# Minibinder variants against a hybrid sensory kinase

The target was an archaeal protein annotated as a hybrid sensory kinase in a two-component regulatory system with RcsB and YojN, possibly a single domain of it.

Target sequence: MLAGLDLNILLAEDNPINRKIALIALKKLGLKADTAENGQEVLVAMEEHHYDLVLMDIQMPEMDGIEATKNIRKRWSRGPKIIVITSIEAEMCRDLCYDAGADDYLNKPVKTDELGAAIERNMCDIGLHSAANAQALYV

Starting binder: MKTFEEVMLDILDEFAEQMKKGANKSVFKKLLKKLEKFKKSHKADSKTEREVLKSLKILIEEFVEDSPQ

A model of the two together, with the target as the first chain:
């Protein structure tokens, strides 16, 4: 369970309904996020704050999530983990997302447990594990 | 007449409020019925609207499954 982790999360989603849905799902996981409505806002937010994780929708106006991902990887050598969340068919855009530098990919609609699992597997690589995960290994 | 967005945001606002109160399963089942009733009466005209309806339904169903009776 991700509850109690002090993760700095940025949610990039232009649709206000989808944004609220994602924030509620994150809250169920014990997490919170700052928000951005397009790729440009993501870059501005990263200039102003540190983020461990970006949840990136690629279908956004002005600067899409693929371009934003490329810019993040160009500008920040130790940038956040980036999980792409999109309704586009995986076979159509998966390679483009990974080639841009994304760490993971989820298709909408995303169940809360699927979101939690993706966050957990990506956050384990930063060298800190939640106490809940360590306890599960001993049982 | 409420727009698609207004109805979705109304349901989400009620959902967030009931979640904060620790509401039981029956409250979330009522919300799910409200969403399904709207879905039947509203012709979802775009891919975005259909996506939103699916996402919101799944979110509410998760709370129904996880809530105490």
């Amino acid at each position: 369970m991700l509850a109690g982790l002090d993760l700095n999360i940025l949610l990039a989603e232009d649709n206000p309904i989808n944004r609220k849905i994602a924030l509620i799902a994150l809250k169920k996981l014990g997490l919170k996020a700052d928000t951005a409505e397009n790729g440009q806002e993501v870059l501005v937010a990263m200039e102003e704050h540190h983020y461990d994780l970006v949840l990136m929708d690629i279908q956004m106006p002005e600067m899409d999530g693929i371009e934003a991902t490329k810019n993040i990887r160009k500008r920040w050598s130790r940038g956040p983990k980036i999980i792409v969340i999109t309704s586009i068919e995986a076979e159509m855009c998966r390679d483009l997302c990974y080639d841009a530098g994304a760490d993971d990919y989820l298709n909408k609609p995303v169940k809360t447990d699927e979101l939690g699992a993706a966050i957990e597997r990506n956050m384990c690589d930063i060298g800190l594990h939640s106490a809940a995960n360590a306890q599960a290994l001993y049982v | 007449m409420k727009t698609f967005e207004e109805v979705m945001l109304d349901i989400l606002d009620e959902f967030a409020e009931q979640m904060k109160k620790g509401a039981n399963k029956s409250v979330f089942k009522k919300l799910l019925k409200k969403l399904e009733k709207f879905k039947k009466s509203h012709k979802a005209d775009s891919k975005t609207e259909r996506e939103v309806l699916k996402s919101l339904k799944i979110l509410i169903e998760e709370f129904v499954e996880d809530s105490p009776q």

Every structure and binding effect described here was predicted by computer, not measured.

## E to H at position 62

E62, in the binder's third helix, packed against target K111 and T112, hydrogen-bonded to T112, including its backbone, and lay near the like-charged D113. With H there, computed binding went down sharply. No reliable complex emerged, perhaps because the rigid ring could not reproduce those bonds.

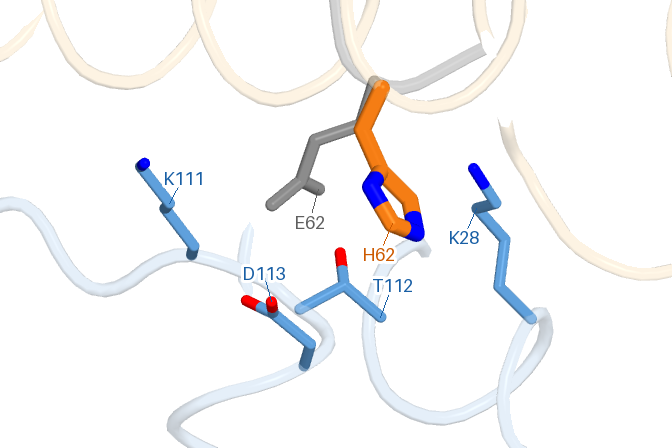
E to H at position 62 beside target K28, K111, T112 and D113, with the old side chain gray, the new one orange and target residues blue. Each close-up shows one of several predicted models, with close polar atoms joined by dashes; the text counts only contacts that most of the models share.

## E to I at position 62

This mutation put a nonpolar side chain in place of the glutamate bonded to target T112. Predicted affinity decreased. I62 packed against target K28, K111 and T112 without hydrogen bonding, and binder E51 lost its bond to target N18. Packing alone seemed a poor substitute for a polar contact.

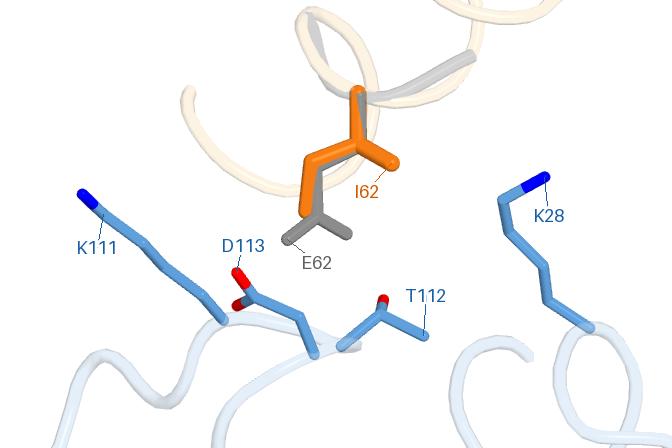
E to I at position 62, with target K28, K111, T112 and D113.

## F to L at position 4, E to D at 62, F to M at 63, D to A at 66

In the first helix, F4 touched target I17. In the third, E62 bonded to target T112, F63 packed on I24 and K28, and D66 formed a salt bridge with K28. The variant came out far behind in the prediction. L4 and A66 made no lasting contact, D62 only grazed the target, M63 retained just K28, and the E51 bond to target N18 disappeared. These losses probably added up.

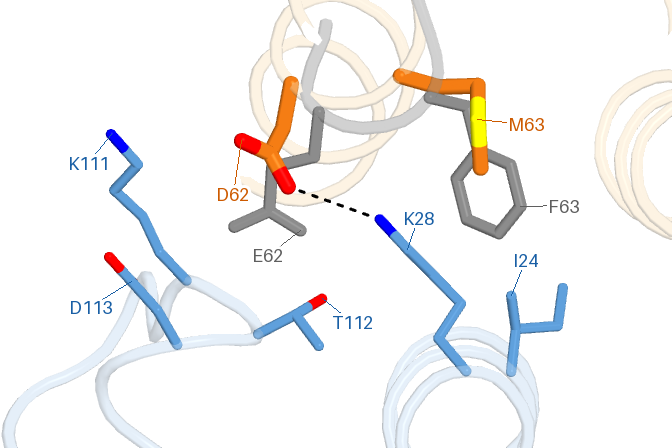
E to D at position 62 and F to M at 63, near target I24, K28, K111 and T112.

## L to N at position 12

L12, in the first helix, nestled against target I17, K20 and I21. Asparagine caused a large decrease in predicted affinity. The binder could not be placed reliably, suggesting that this largely hydrophobic patch needed a nonpolar partner.

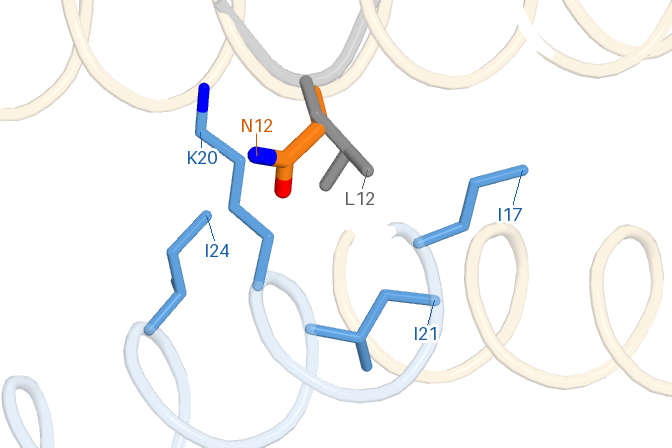
L to N at position 12, overlaid on the earlier pose with target I17, K20, I21 and I24.

## E to Q at position 5, S to A at 26, H to N at 42, E to N at 62

E5 touched target I17 and E62 bonded to T112, while S26 and H42, in the second helix, had no regular target contact. Computed binding went down steeply. Q5 still touched I17, and A26 and N42 stayed clear of the target. N62 merely brushed target K28, K111 and T112, and binder E51 lost its bond to N18. The missing T112 bonds were a plausible cause, though no mutation was isolated.

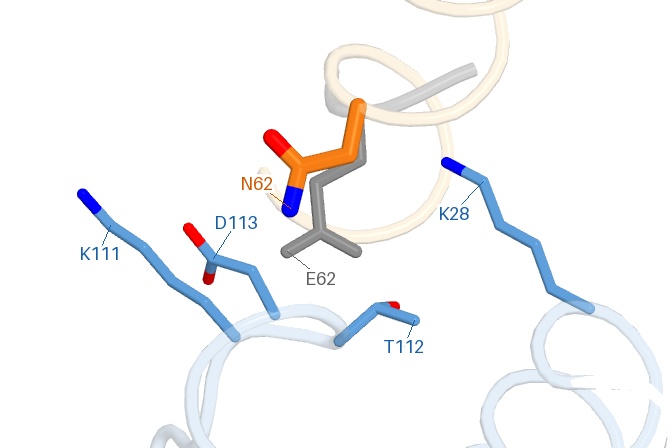
E to N at position 62, with target K28, K111, T112 and D113.

## V to L at position 52

V52, in the third helix, packed only on target I17. Leucine increased predicted affinity, and this variant became the working design. L52 reached target N15 and N18 as well as I17, and binder L9 gained contact with P16. The longer side chain probably filled the space better. The E51 bond to target N18 was lost here too, so it appeared dispensable.

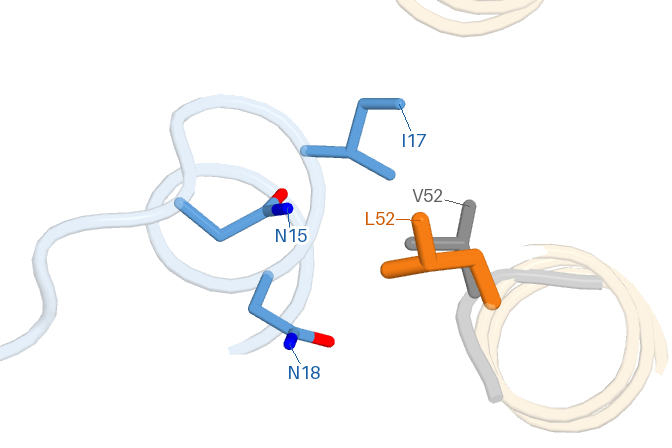
V to L at position 52, with target N15, I17 and N18.

## E to K at position 5, E to Q at 49, I to V at 58, E to D at 62

E5 touched target I17, I58 packed on P109 and K111, and E62 bonded to T112; E49 had no persistent contact. The prediction was about level with the working design, which was retained. K5 skimmed target P16 and I17, Q49 stayed clear, V58 kept both contacts, and binder L9 lost P16. This time D62 preserved the T112 bonds and added a backbone hydrogen bond with target K28, which may explain why it was tolerated here.

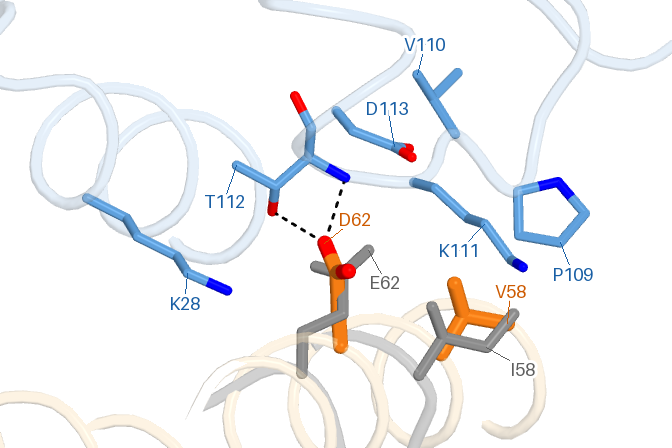
E to D at position 62 and I to V at 58, near target K28, P109, K111 and T112.

## E to D at position 5, L to K at 12, D to Y at 13, E to K at 62

E5 and L12 lay against the target's I17 patch, D13 formed a salt bridge with K20, and E62 bonded to T112. Predicted affinity decreased greatly, and no dependable binding arrangement was found. The lysines would bring positive charge to a hydrophobic patch and to the vicinity of target K111, while tyrosine could not form the salt bridge. Any of these could have contributed.

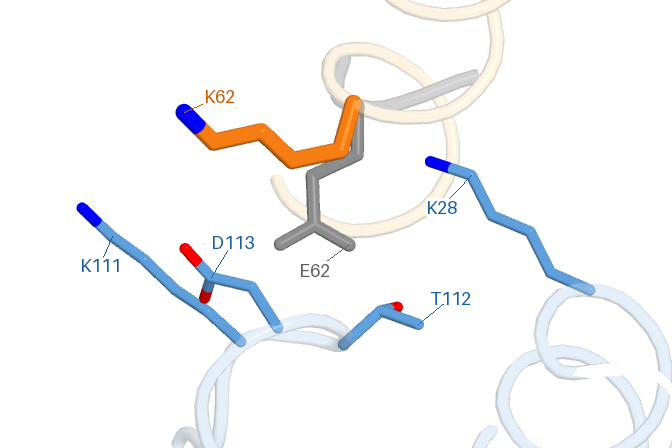
E to K at position 62, overlaid on the earlier pose with target K28, K111, T112 and D113.

## E to K at position 5, S to N at 55, I to V at 58, Q to N at 69

E5 touched target I17, S55 only grazed N18, I21 and P109, and I58 packed on P109 and K111. Q69, at the binder's tail, had no stable contact. Computed binding went up, and all four mutations entered the working design.

N55 hydrogen-bonded to target N18 and packed on P109. K5 brushed P16 and I17, V58 kept only P109, N69 remained free, and binder M19 lost I24. The amide at position 55, able to bond where serine had not, was the likeliest contributor, but it was not tested alone.

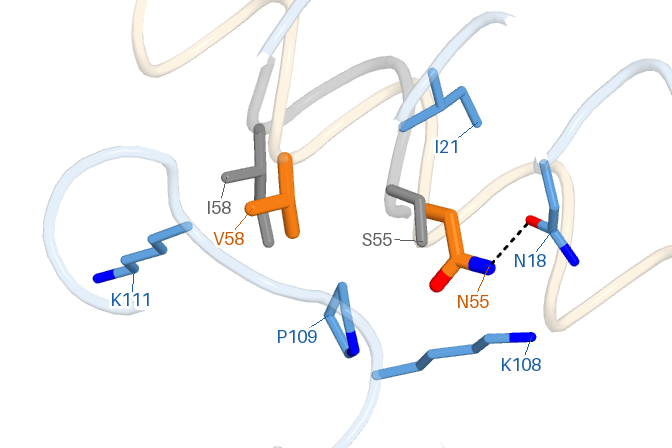
S to N at position 55 and I to V at 58, near target N18, I21, P109 and K111.

## F to E at position 4, L to K at 9, L to M at 59, E to K at 62

F4 lightly touched target I17, L9 packed on P16, I17 and K20, L59 sat against I21, I24 and A25, and E62 bonded to T112. This variant fell far behind in the prediction and gave no reliable complex. Charged residues replacing hydrophobic ones near I17 may have been responsible, as may the charge reversal at position 62.

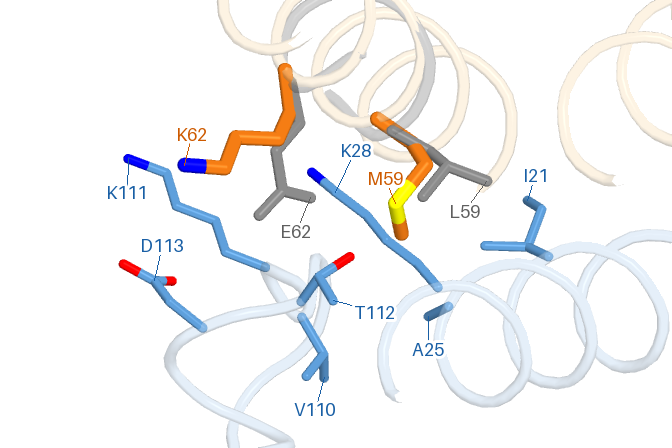
E to K at position 62 and L to M at 59, overlaid on the earlier pose near target I21, A25, K111 and T112.

## E to L at position 62

Leucine replaced the glutamate that hydrogen-bonded to target T112. Computed binding went down. L62 still packed on target K111 and T112 but, like isoleucine, offered no polar group, which probably accounted for the loss.

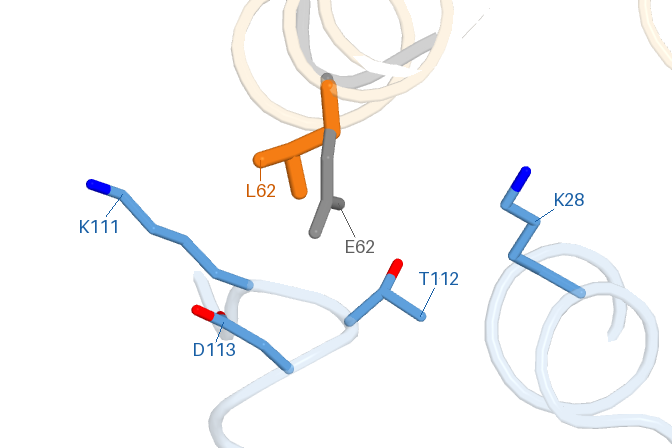
E to L at position 62, with target K28, K111, T112 and D113.

## E to S at position 62

A small, neutral residue took the place of E62 beside target K111, T112 and D113. Predicted affinity was essentially unchanged, and the working design kept glutamate. S62 hydrogen-bonded to T112, and binder V58 regained contact with K111. A bond to T112 therefore seemed to matter more than negative charge or length.

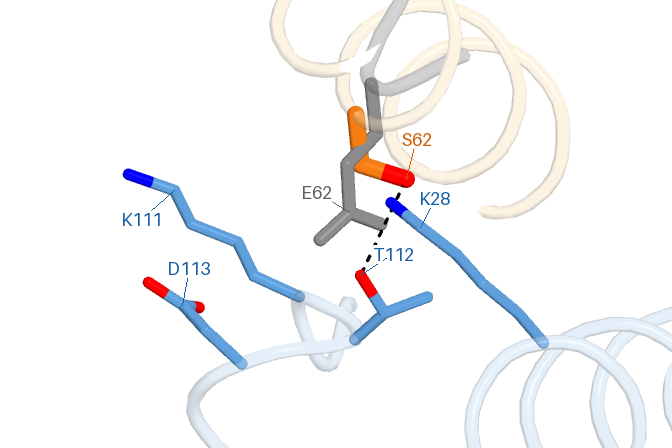
E to S at position 62, with target K28, K111, T112 and D113.

## L to I at position 56

L56, in the third helix, packed on target I21. The isoleucine variant came out behind in the prediction. I56 touched both I17 and I21, and binder L12 and M19 gained target I24, but L52 lost N18 and F63 lost I24. Branching near the backbone may have shifted the packing, although the contacts did not clearly explain the result.

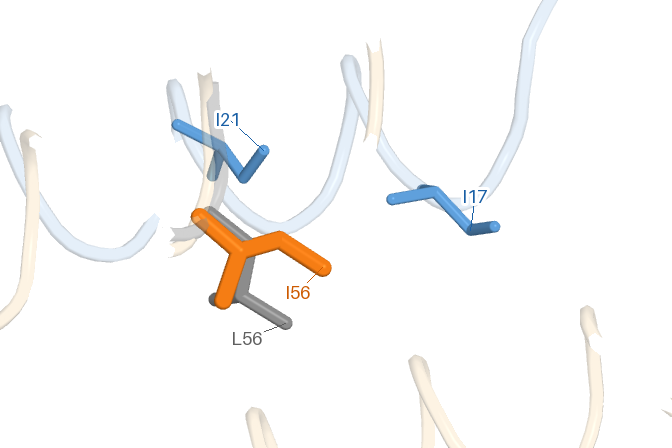
L to I at position 56, with target I17 and I21.

## F to H at position 15, A to R at 16, M to G at 19, L to F at 52

F15 packed on target I24, which A16 just reached. M19 lay against K27 and K28, and L52 against N15, I17 and N18. Computed binding went down by a wide margin, leaving the binder's placement uncertain. Lost hydrophobic cover over I24, a helix loosened by glycine and crowding at position 52 were all possible causes.

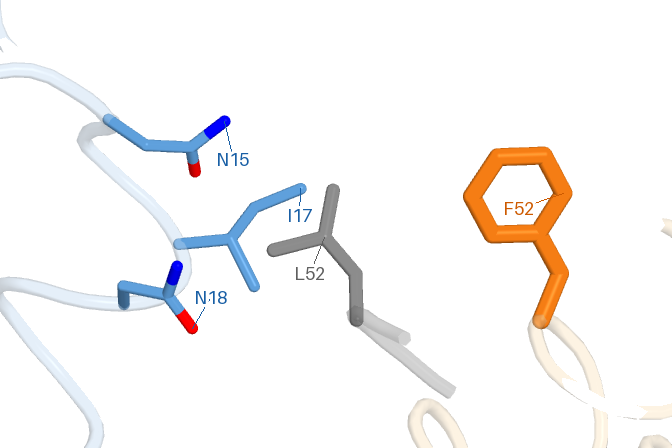
L to F at position 52, overlaid on the earlier pose with target N15, I17 and N18.

## E to R at position 51

In the working design, E51 of the third helix made only a glancing contact with target S87. Reversing its charge left predicted affinity about the same, and the mutation was not kept. R51 packed on S87, while binder L52 lost N18. The position appeared to have become peripheral.

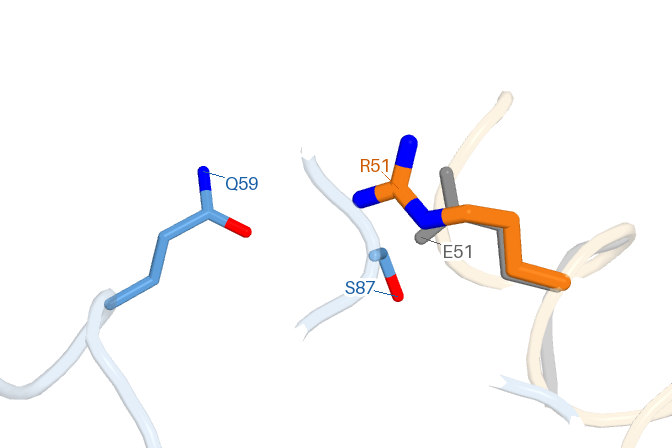
E to R at position 51, with target Q59 and S87.

## L to R at position 12

Arginine replaced the leucine seated against target I17, K20 and I21. Predicted affinity decreased sharply, and no trustworthy complex was obtained. As with asparagine, the likely problem was a polar group on a hydrophobic patch, here with possible repulsion from K20.

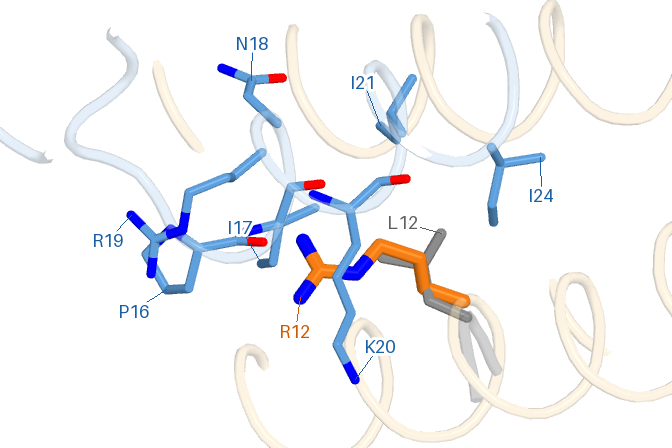
L to R at position 12, overlaid on the earlier pose near target I17, K20, I21 and I24.

## D to E at position 66

D66, late in the third helix, formed a salt bridge with target K28. Computed binding held roughly steady with glutamate, and D66 was retained. E66 made the same bridge, presumably because the flexible lysine could accommodate either length.

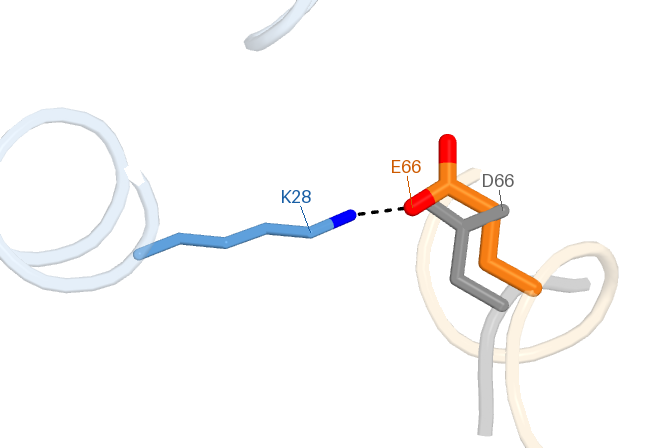
D to E at position 66, with target K28.

## K to M at position 54

K54, in the third helix, packed on target P109. The methionine variant was about even in the prediction and was not adopted. M54 scarcely touched the proline, suggesting that this contact contributed little.

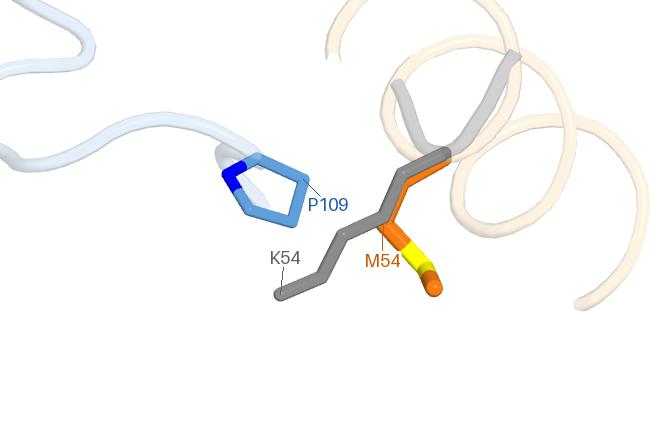
K to M at position 54, with target P109.

## M to I at position 8, D to K at 13, F to Y at 15, E to M at 51

M8 packed on target I17, D13 paired with K20, F15 covered I24, and E51 grazed S87. The variant came out far behind in the prediction, with no reliable placement. Turning the K20 salt bridge into a pair of like charges was a plausible cause, but it could not be separated from the other mutations.

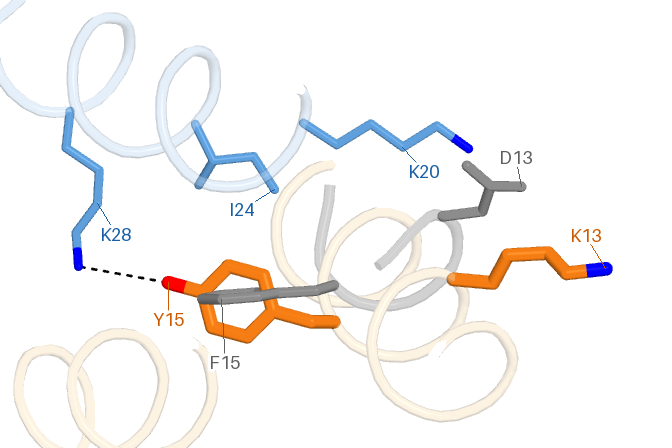
F to Y at position 15 and D to K at 13, overlaid near target K20, I24 and K28.

## The best design and what the predictions favored

The best design carried E to K at position 5, V to L at 52, S to N at 55, I to V at 58 and Q to N at 69. Its interface was modelled with confidence, and its predicted affinity was far above that of the starting binder.

Final binder: MKTFKEVMLDILDEFAEQMKKGANKSVFKKLLKKLEKFKKSHKADSKTERELLKNLKVLIEEFVEDSPN

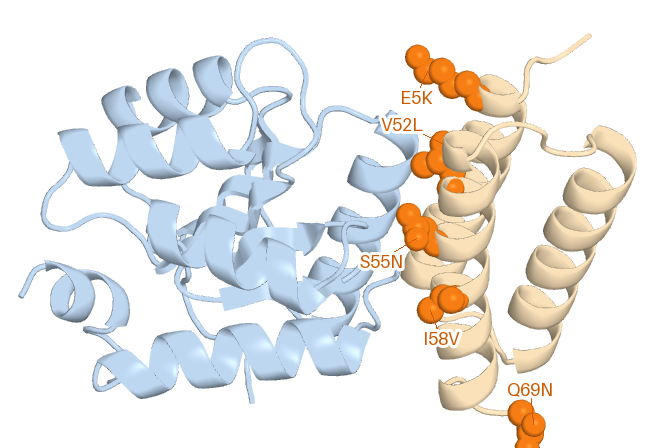
The final complex, with the target pale blue, the binder pale orange and side chains that differ from the start as orange spheres.

The predictions favored nonpolar side chains from the binder's first and third helices covering target I17, I21 and I24. Binder M8, L9, L12, F15, L52, L56, L59 and F63 supplied that cover. Leucine was preferred to asparagine or arginine at position 12, to valine at 52 and to isoleucine at 56.

Around this core, the favored design paired binder N55 with target N18, D13 with K20, and D66 with K28, where glutamate served about equally. Position 62 did best with a side chain that hydrogen-bonded to target T112: glutamate, serine or, in one combination, aspartate. Positions 51 and 54 tolerated the substitutions tested singly.

The predictions argued against polar or charged residues at position 12 and against histidine or nonpolar residues at 62. Lysine at binder positions 9, 13 or 62 also looked unfavorable, although that evidence came only from combined mutations.